# Mutations in a minibinder against a Microvirga single-stranded DNA-binding protein

Target sequence: MAPQHTFVISGTLNEQTSQNSVSLMGTIVLEGVTFEVRTQQKVARDRKRYQAVSGRSAAGEVLKGAIFTFVLTDADKTAKRPCFKGKLNRGSKVYHIAGWYNSTPDGEVIRVGENKRKATPASDERACPPTAQMGA

Starting binder sequence: GEPPLSDAEYERSQMYMLYIDEAFEYSPRAARRLYRRLRRRASPRDRRLIRLAFRNVRDMVADEEAQ

Structure prediction before any mutation:
Amino acid sequence: MAPQHTFVISGTLNEQTSQNSVSLMGTIVLEGVTFEVRTQQKVARDRKRYQAVSGRSAAGEVLKGAIFTFVLTDADKTAKRPCFKGKLNRGSKVYHIAGWYNSTPDGEVIRVGENKRKATPASDERACPPTAQMGA
Amino acid sequence: GEPPLSDAEYERSQMYMLYIDEAFEYSPRAARRLYRRLRRRASPRDRRLIRLAFRNVRDMVADEEAQ
């Protein structure tokens, strides 16, 4: 019914911390088009906080979006858990994205990729979330 | 209502959001089970943060599914 899409999504963001607020800056590449992006923390209804994404390509195309961030321990980073998830709007196109911390020779960055649902593990060793298993 | 969260309290809620989001990747039932377990073991203060974390992730997942 609905066509399946595979989006080529990449990017690199750096965290910027100022006055107890974290924002992200860098680039996101969507289907070969590079957008320079920044985020700004905003407060929505019900005291939810999110990062509002604003971006622009060299040709002037506008990218908008919203992401929410997680706080990761060192163990979470080693386990390759995401540090953010969200979505981007490029005109009528919607991209579901996630970010992961990655170490480089110049320091820690955030790599951007597609947020795909994991396959449901029918007979996988991971039957429930790791924290819940440890708290039995 | 409830008082506003401090930045430190919100960051602590963001830690809970991570694991609740991971549970939603398995199923909504897994996420609700984790939520109840976390609340049962949490201090009274953390129960507020876990509730906020669950609501935030639930709303984000619903938005993703609605496209």

The site on this single-stranded DNA-binding protein combined hydrophobic residues (Phe68, Phe70, Val71, Leu72) with basic ones (Arg47, Lys48, Arg49, Arg81, Lys85, Lys87). The 67-residue binder met it through an N-terminal loop and helices 1 and 3. All structures and binding effects were computed, with none measured. Each design mutated the best binder so far, called the parent, and was compared with it.

## Leu18 to Phe and Tyr26 to Glu

Owing to Leu18 to Phe and Tyr26 to Glu, the predicted complex weakened greatly. In helix 1, Leu18 had packed against target Phe70, Leu72, Asp76 and Arg81, while Tyr26 had touched target Pro121 and hydrogen-bonded to Arg126. The variant could not be placed reliably. Crowding at position 18 or loss of the ring at 26 could have been responsible.

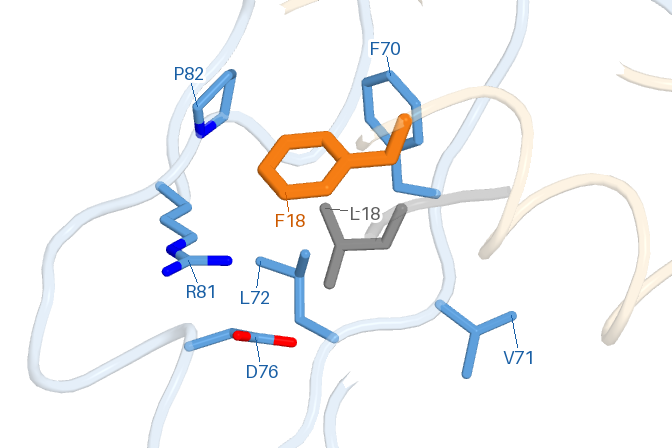
Leu18 to Phe near target Phe70, Leu72, Asp76 and Arg81, with the old side chain gray, the new one orange and target residues blue. Each close-up shows one of several predicted models, with close polar atoms joined by dashes; the text follows the consensus of the predictions, so the two can differ.

## Glu25 to Arg and Arg33 to Glu

Introduced into the parent, Glu25 to Arg and Arg33 to Glu impaired predicted binding. Glu25 in helix 1 had formed a salt bridge with target Lys85, whereas Arg33 in helix 2 had no steady contact. The new binding geometry was uncertain. Placing arginine beside lysine was a plausible but unisolated cause.

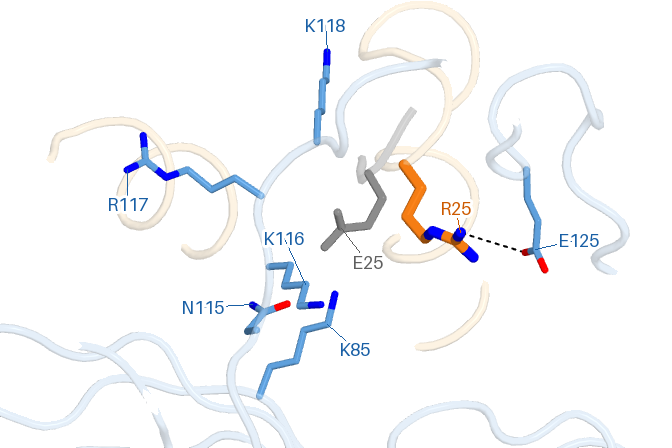
Glu25 to Arg near target Lys85, Arg117 and Lys118.

## Asp21 to Thr and Arg41 to Glu

All told, the Asp21 to Thr and Arg41 to Glu variant was predicted to bind more weakly. Asp21 in helix 1 had rested on target Phe70 and paired with Lys85; Arg41 in helix 2 had no regular partner. No dependable complex emerged, perhaps because neutral threonine could not replace the salt bridge.

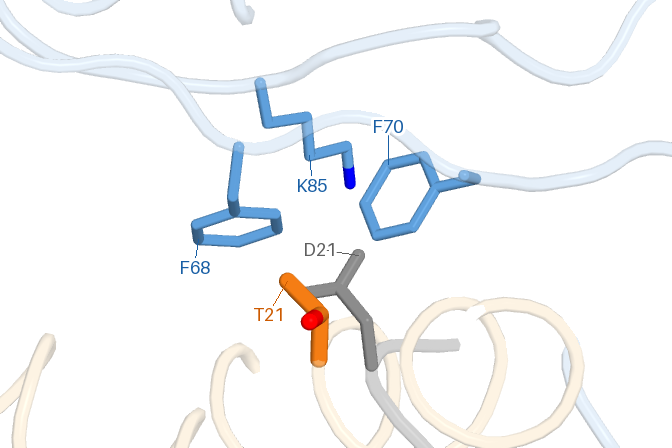
Asp21 to Thr near target Phe68, Phe70 and Lys85.

## Ala23 to Tyr

Predicted binding of the Ala23 to Tyr variant was essentially unchanged. Tyrosine reached from helix 1 to the target loop at Cys128 and Pro129, where alanine had made no lasting contact. The extra packing brought no evident benefit, and the parent was kept.

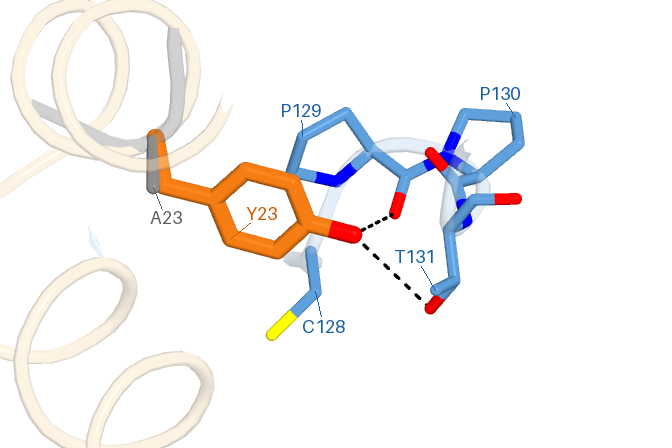
Ala23 to Tyr near target Cys128 and Pro129.

## Asn56 to Met

Asn56 to Met was a predicted gain and was carried forward. In helix 3, asparagine had packed against target Lys48; methionine kept that contact and reached Phe68. A longer, nonpolar side chain probably suited the aromatic ring and the lysine's hydrocarbon stem. Binder Met60 also gained packing against target Lys85, and binder Gln67 against target His96.

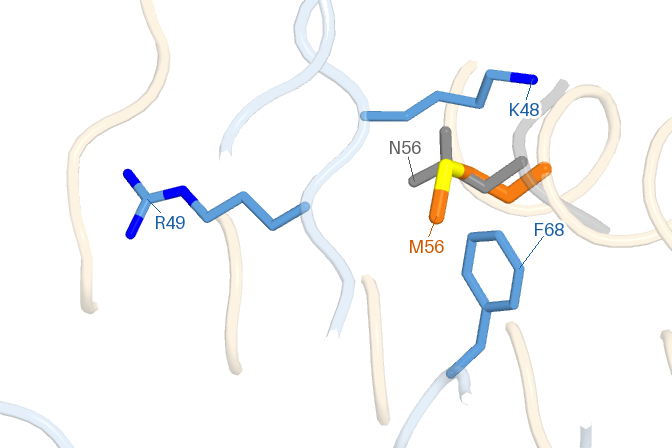
Asn56 to Met near target Lys48 and Phe68.

## Glu2 to Tyr

In the model, Glu2 to Tyr probably enhanced recognition of the target, and this design became the parent. The N-terminal glutamate had formed a salt bridge with target Arg47. Tyrosine instead lay against target Asp46, Arg47 and Lys48 and made a backbone-to-backbone hydrogen bond with Asp46.

This broader contact may have outweighed the lost bridge, helped by the end of a close like-charge approach between binder Arg48 and target Arg47. Binder Pro3 lost its backbone hydrogen bond to target Arg47, and Met56 its packing on target Phe68.

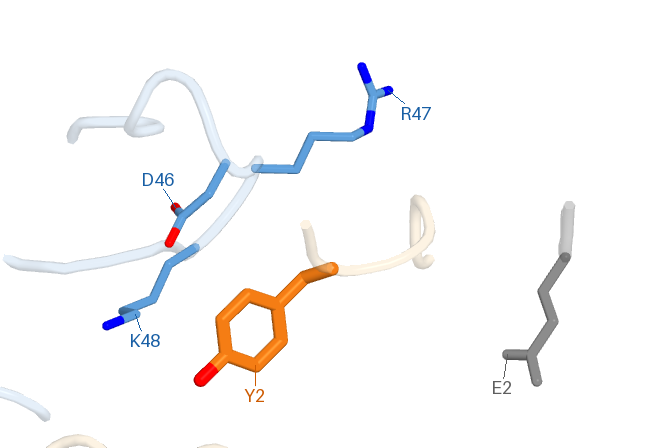
Glu2 to Tyr near target Asp46, Arg47 and Lys48, with the old binder laid onto the new pose.

## Tyr16 to Lys and Ser27 to Met

With Tyr16 to Lys and Ser27 to Met, the modelled complex became much weaker. Tyr16 in helix 1 had only grazed target Met134, and Ser27 in the following loop had packed against target Glu125. The variant had no reliable placement, and these modest contacts did not explain so large a loss.

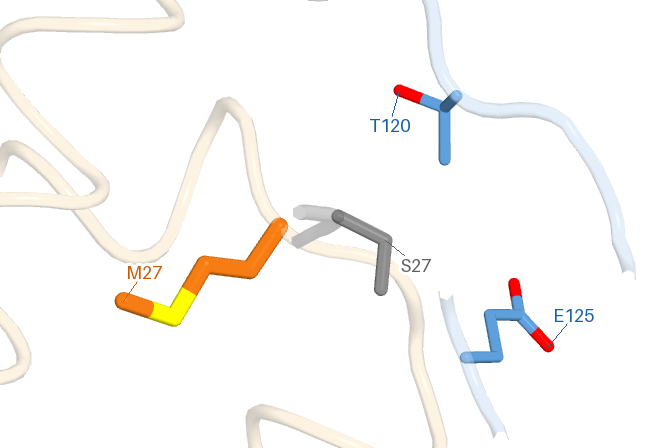
Ser27 to Met near target Thr120 and Glu125, with the variant laid onto the earlier design's pose.

## Met15 to Gln

Swapped into the parent, Met15 to Gln reduced predicted binding. Glutamine kept this helix 1 position's contact with target Val71 and added Met134. Both neighbors were hydrophobic, so a polar amide probably suited them less well despite touching more of the target.

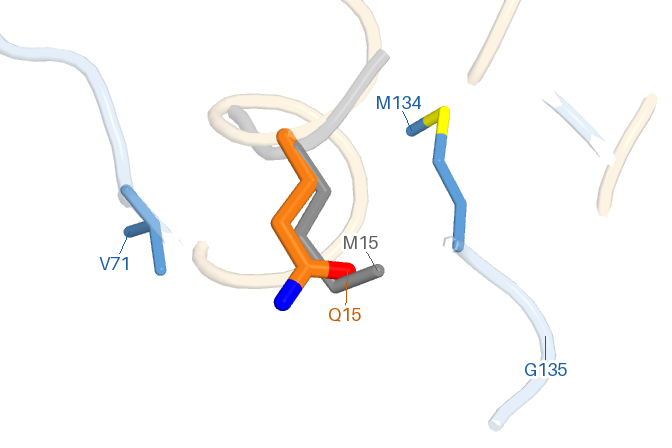
Met15 to Gln near target Val71 and Met134.

## Tyr26 to His

Overall, the Tyr26 to His variant was predicted to bind no differently and was not retained. Tyrosine had rested on target Pro129 in this parent. Histidine packed against target Thr120 and Pro121 and hydrogen-bonded to the Thr120 backbone. The binder shifted, bringing its Leu38 onto target Pro129, so the exchanged contacts may have balanced out.

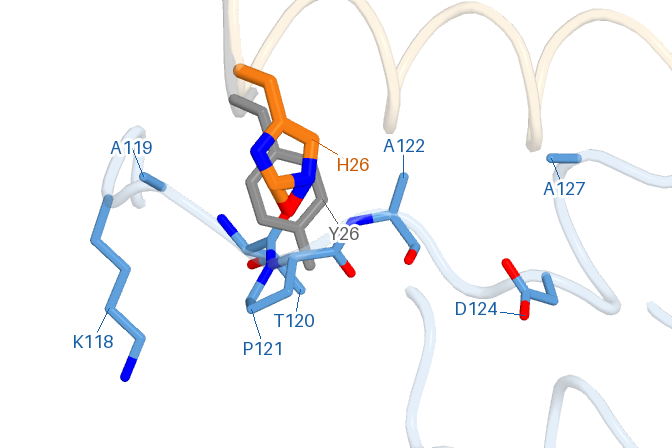
Tyr26 to His near target Thr120 and Pro121.

## Asp59 to Glu

In predicted binding, the Asp59 to Glu variant was impaired. Aspartate in helix 3 had scarcely reached target Lys48, whereas the longer glutamate formed a salt bridge with it. Binder Arg55 also paired with target Asp46, and Met56 regained target Phe68. However, binder Arg48 again approached target Arg47, a repulsion that may have offset these additions.

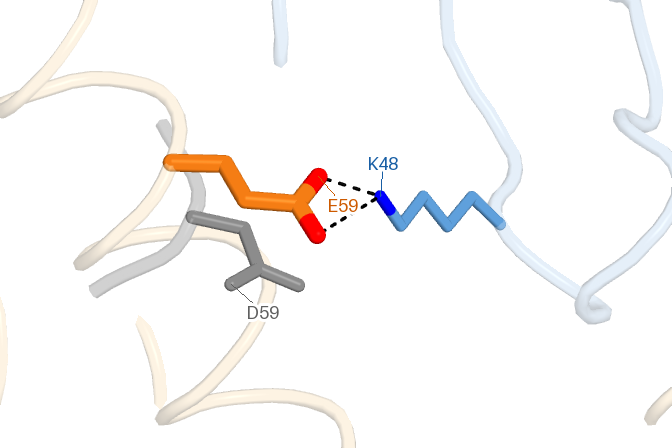
Asp59 to Glu near target Lys48.

## Leu18 to Tyr and Asp59 to Glu

Leu18 to Tyr with Asp59 to Glu was a large predicted loss. Leu18 had nestled among target Phe70, Leu72, Asp76 and Arg81, and Asp59 had brushed target Lys48; the variant's contacts could not be assigned. Asp59 to Glu alone had cost less, suggesting that tyrosine, like phenylalanine earlier, was too bulky at position 18.

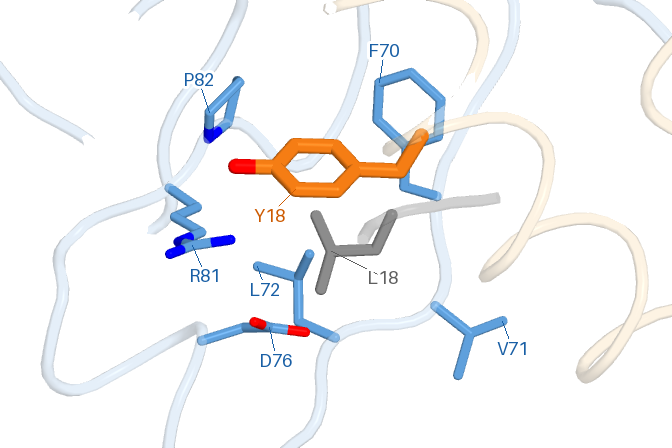
Leu18 to Tyr near target Phe70, Leu72, Asp76 and Arg81.

## Gln14 to Tyr and Arg33 to Asn

According to the model, Gln14 to Tyr with Arg33 to Asn probably impaired recognition severely. Gln14 in helix 1 had hydrogen-bonded to target Thr69, packed against Phe70 and Val71, and paired backbones with Val71. Arg33 had no stable partner. The variant's position was unresolved. A large ring may have disrupted the close fit at 14, although Arg33 could have mattered indirectly.

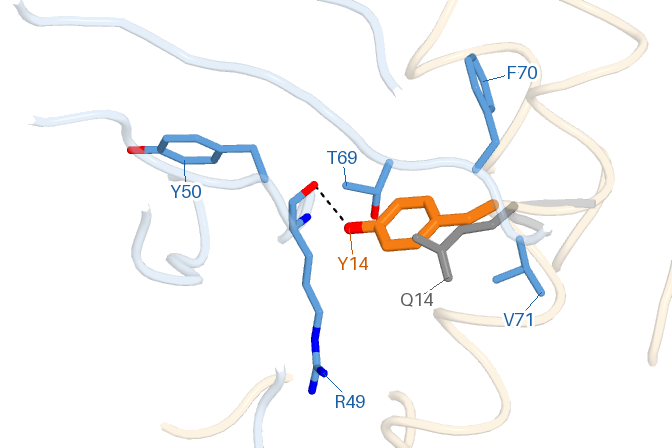
Gln14 to Tyr near target Thr69, Phe70 and Val71.

## Ser6 to Glu

After Ser6 to Glu, the predicted complex remained much as before, and the parent was kept. Both side chains at this loop position only skimmed target Arg49. The added negative charge formed no salt bridge.

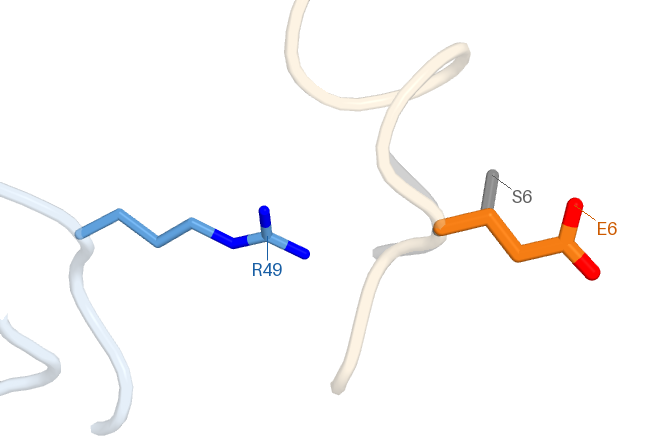
Ser6 to Glu near target Arg49.

## Arg12 to Tyr

Placed in the parent, Arg12 to Tyr lowered predicted binding. Neither residue at this helix 1 position touched the target consistently, so direct contacts did not explain the loss.

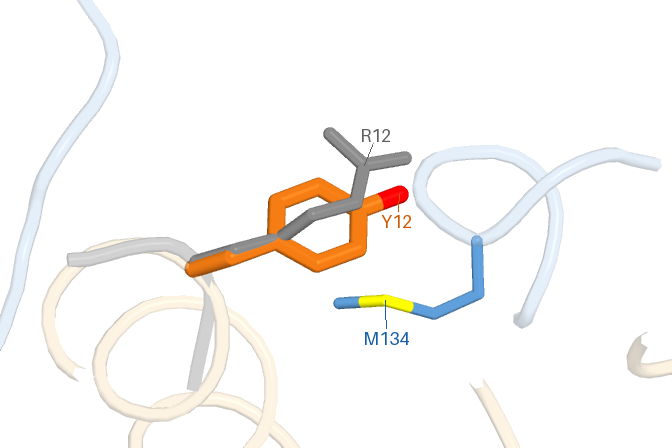
Arg12 to Tyr near target Met134.

## Glu22 to Lys

On balance, the Glu22 to Lys variant was predicted to bind far more weakly. Glu22 in helix 1 had formed a salt bridge with target Arg81. Lysine paired with target Asp76 instead and lay against Arg81, which turned to binder Asp21 and Glu25 for salt bridges.

Binder Leu18 and Tyr19 lost their packing on target Arg81, and Gln14 lost its backbone bond with target Val71. The charge reversal apparently unsettled the central interface more than the new bridges could repay.

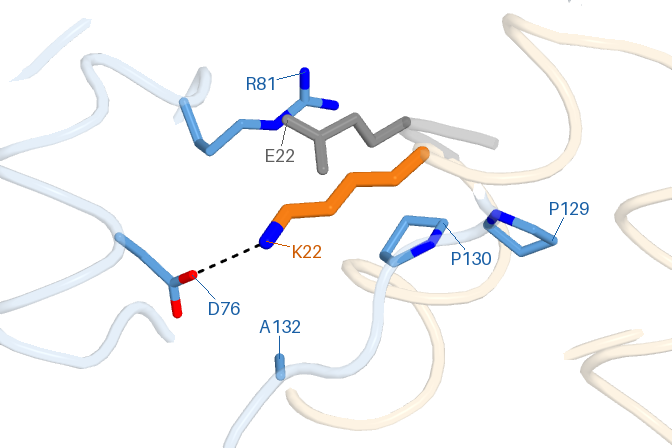
Glu22 to Lys near target Asp76 and Arg81.

## Arg41 to Glu and Leu52 to Tyr

Predicted binding was greatly improved with Arg41 to Glu and Leu52 to Tyr, and both were carried forward. Neither original residue had held a steady contact. Tyr52 in helix 3 hydrogen-bonded to the backbone of target Arg49, while Glu41 in helix 2 lightly touched target Pro130 and Thr131. Binder Arg12 gained a hydrogen bond to the target Gly135 backbone, and binder Tyr19 and Leu34 packed against target Cys128.

Tyrosine supplied a hydroxyl that leucine lacked, and glutamate made the binder less positive toward a basic site. Either could have helped, as neither was tested alone.

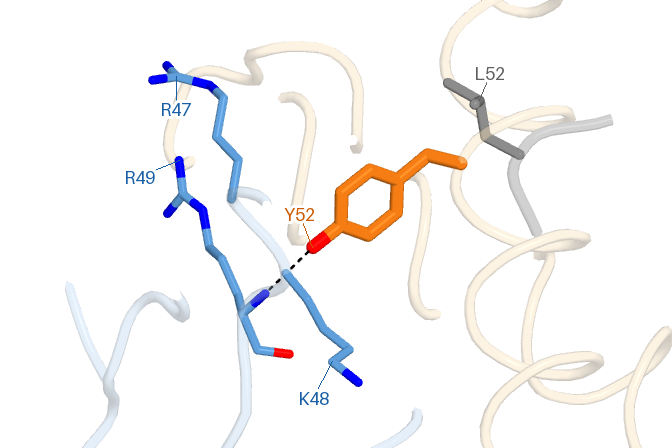
Leu52 to Tyr near target Arg47, Lys48 and Arg49.

## Leu38 to Tyr

Leu38 to Tyr was predicted to be neutral and was not retained. In helix 2, leucine had grazed target Cys128, Thr131 and Met134; tyrosine was similarly marginal against Pro129 and Met134. Binder Tyr26 gained target Ala127, while binder Arg12, Met15 and Tyr19 lost contacts with the same C-terminal loop, suggesting that this region tolerated rearrangement.

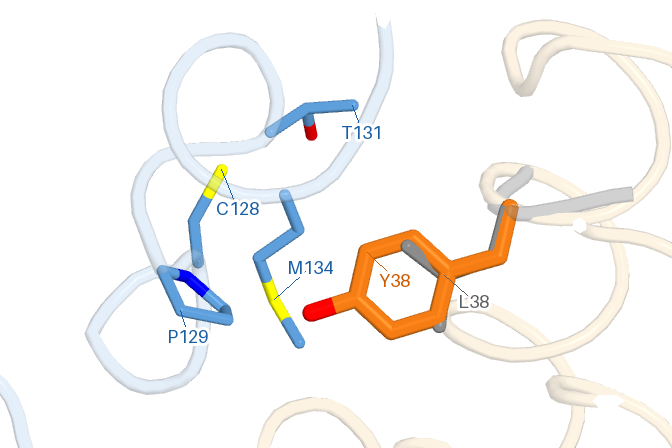
Leu38 to Tyr near target Cys128, Pro129, Thr131 and Met134.

## The final design and the target's preferences

The best design carried Glu2 to Tyr, Arg41 to Glu, Leu52 to Tyr and Asn56 to Met. It had a confidently modelled interface and was predicted to bind far better than the starting binder.

Final binder sequence: GYPPLSDAEYERSQMYMLYIDEAFEYSPRAARRLYRRLRREASPRDRRLIRYAFRMVRDMVADEEAQ

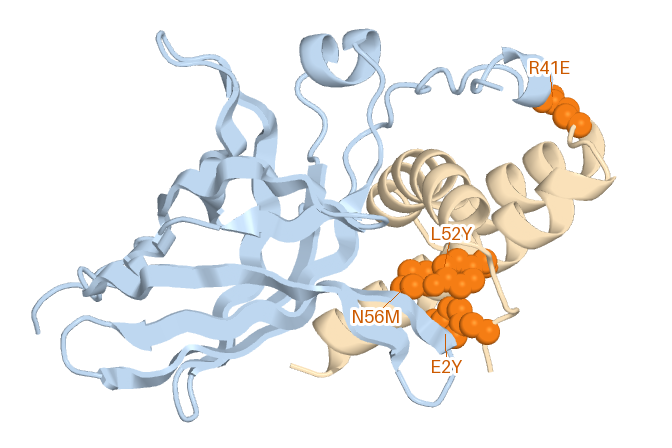
The final complex, with the target pale blue, the binder pale orange and side chains differing from the start as orange spheres.

The predictions favored a closely fitted helix 1, with Gln14 hydrogen-bonding to target Thr69, nonpolar Met15 on target Val71, and Leu18 against target Phe70 and Leu72. They also favored acidic binder residues opposite target Arg81 and Lys85, most clearly at position 22, with support from paired mutations at 21 and 25. Along target Asp46 to Arg49, they favored tyrosine at binder position 2 and a flexible hydrophobe at 56 that could also reach target Phe68. Tyr52 and Glu41 were supported as a pair.

The predictions argued against lysine at 22, glutamine at 15, tyrosine at 12 and glutamate at 59, and less directly against aromatic rings at 14 and 18. The mutations tested singly at 6, 23, 26 and 38 made little difference. Added contacts, even salt bridges, did not ensure a predicted gain; the more promising course was to preserve the central fit and its charge pairing while extending contact along the target's Arg47 to Arg49 strand.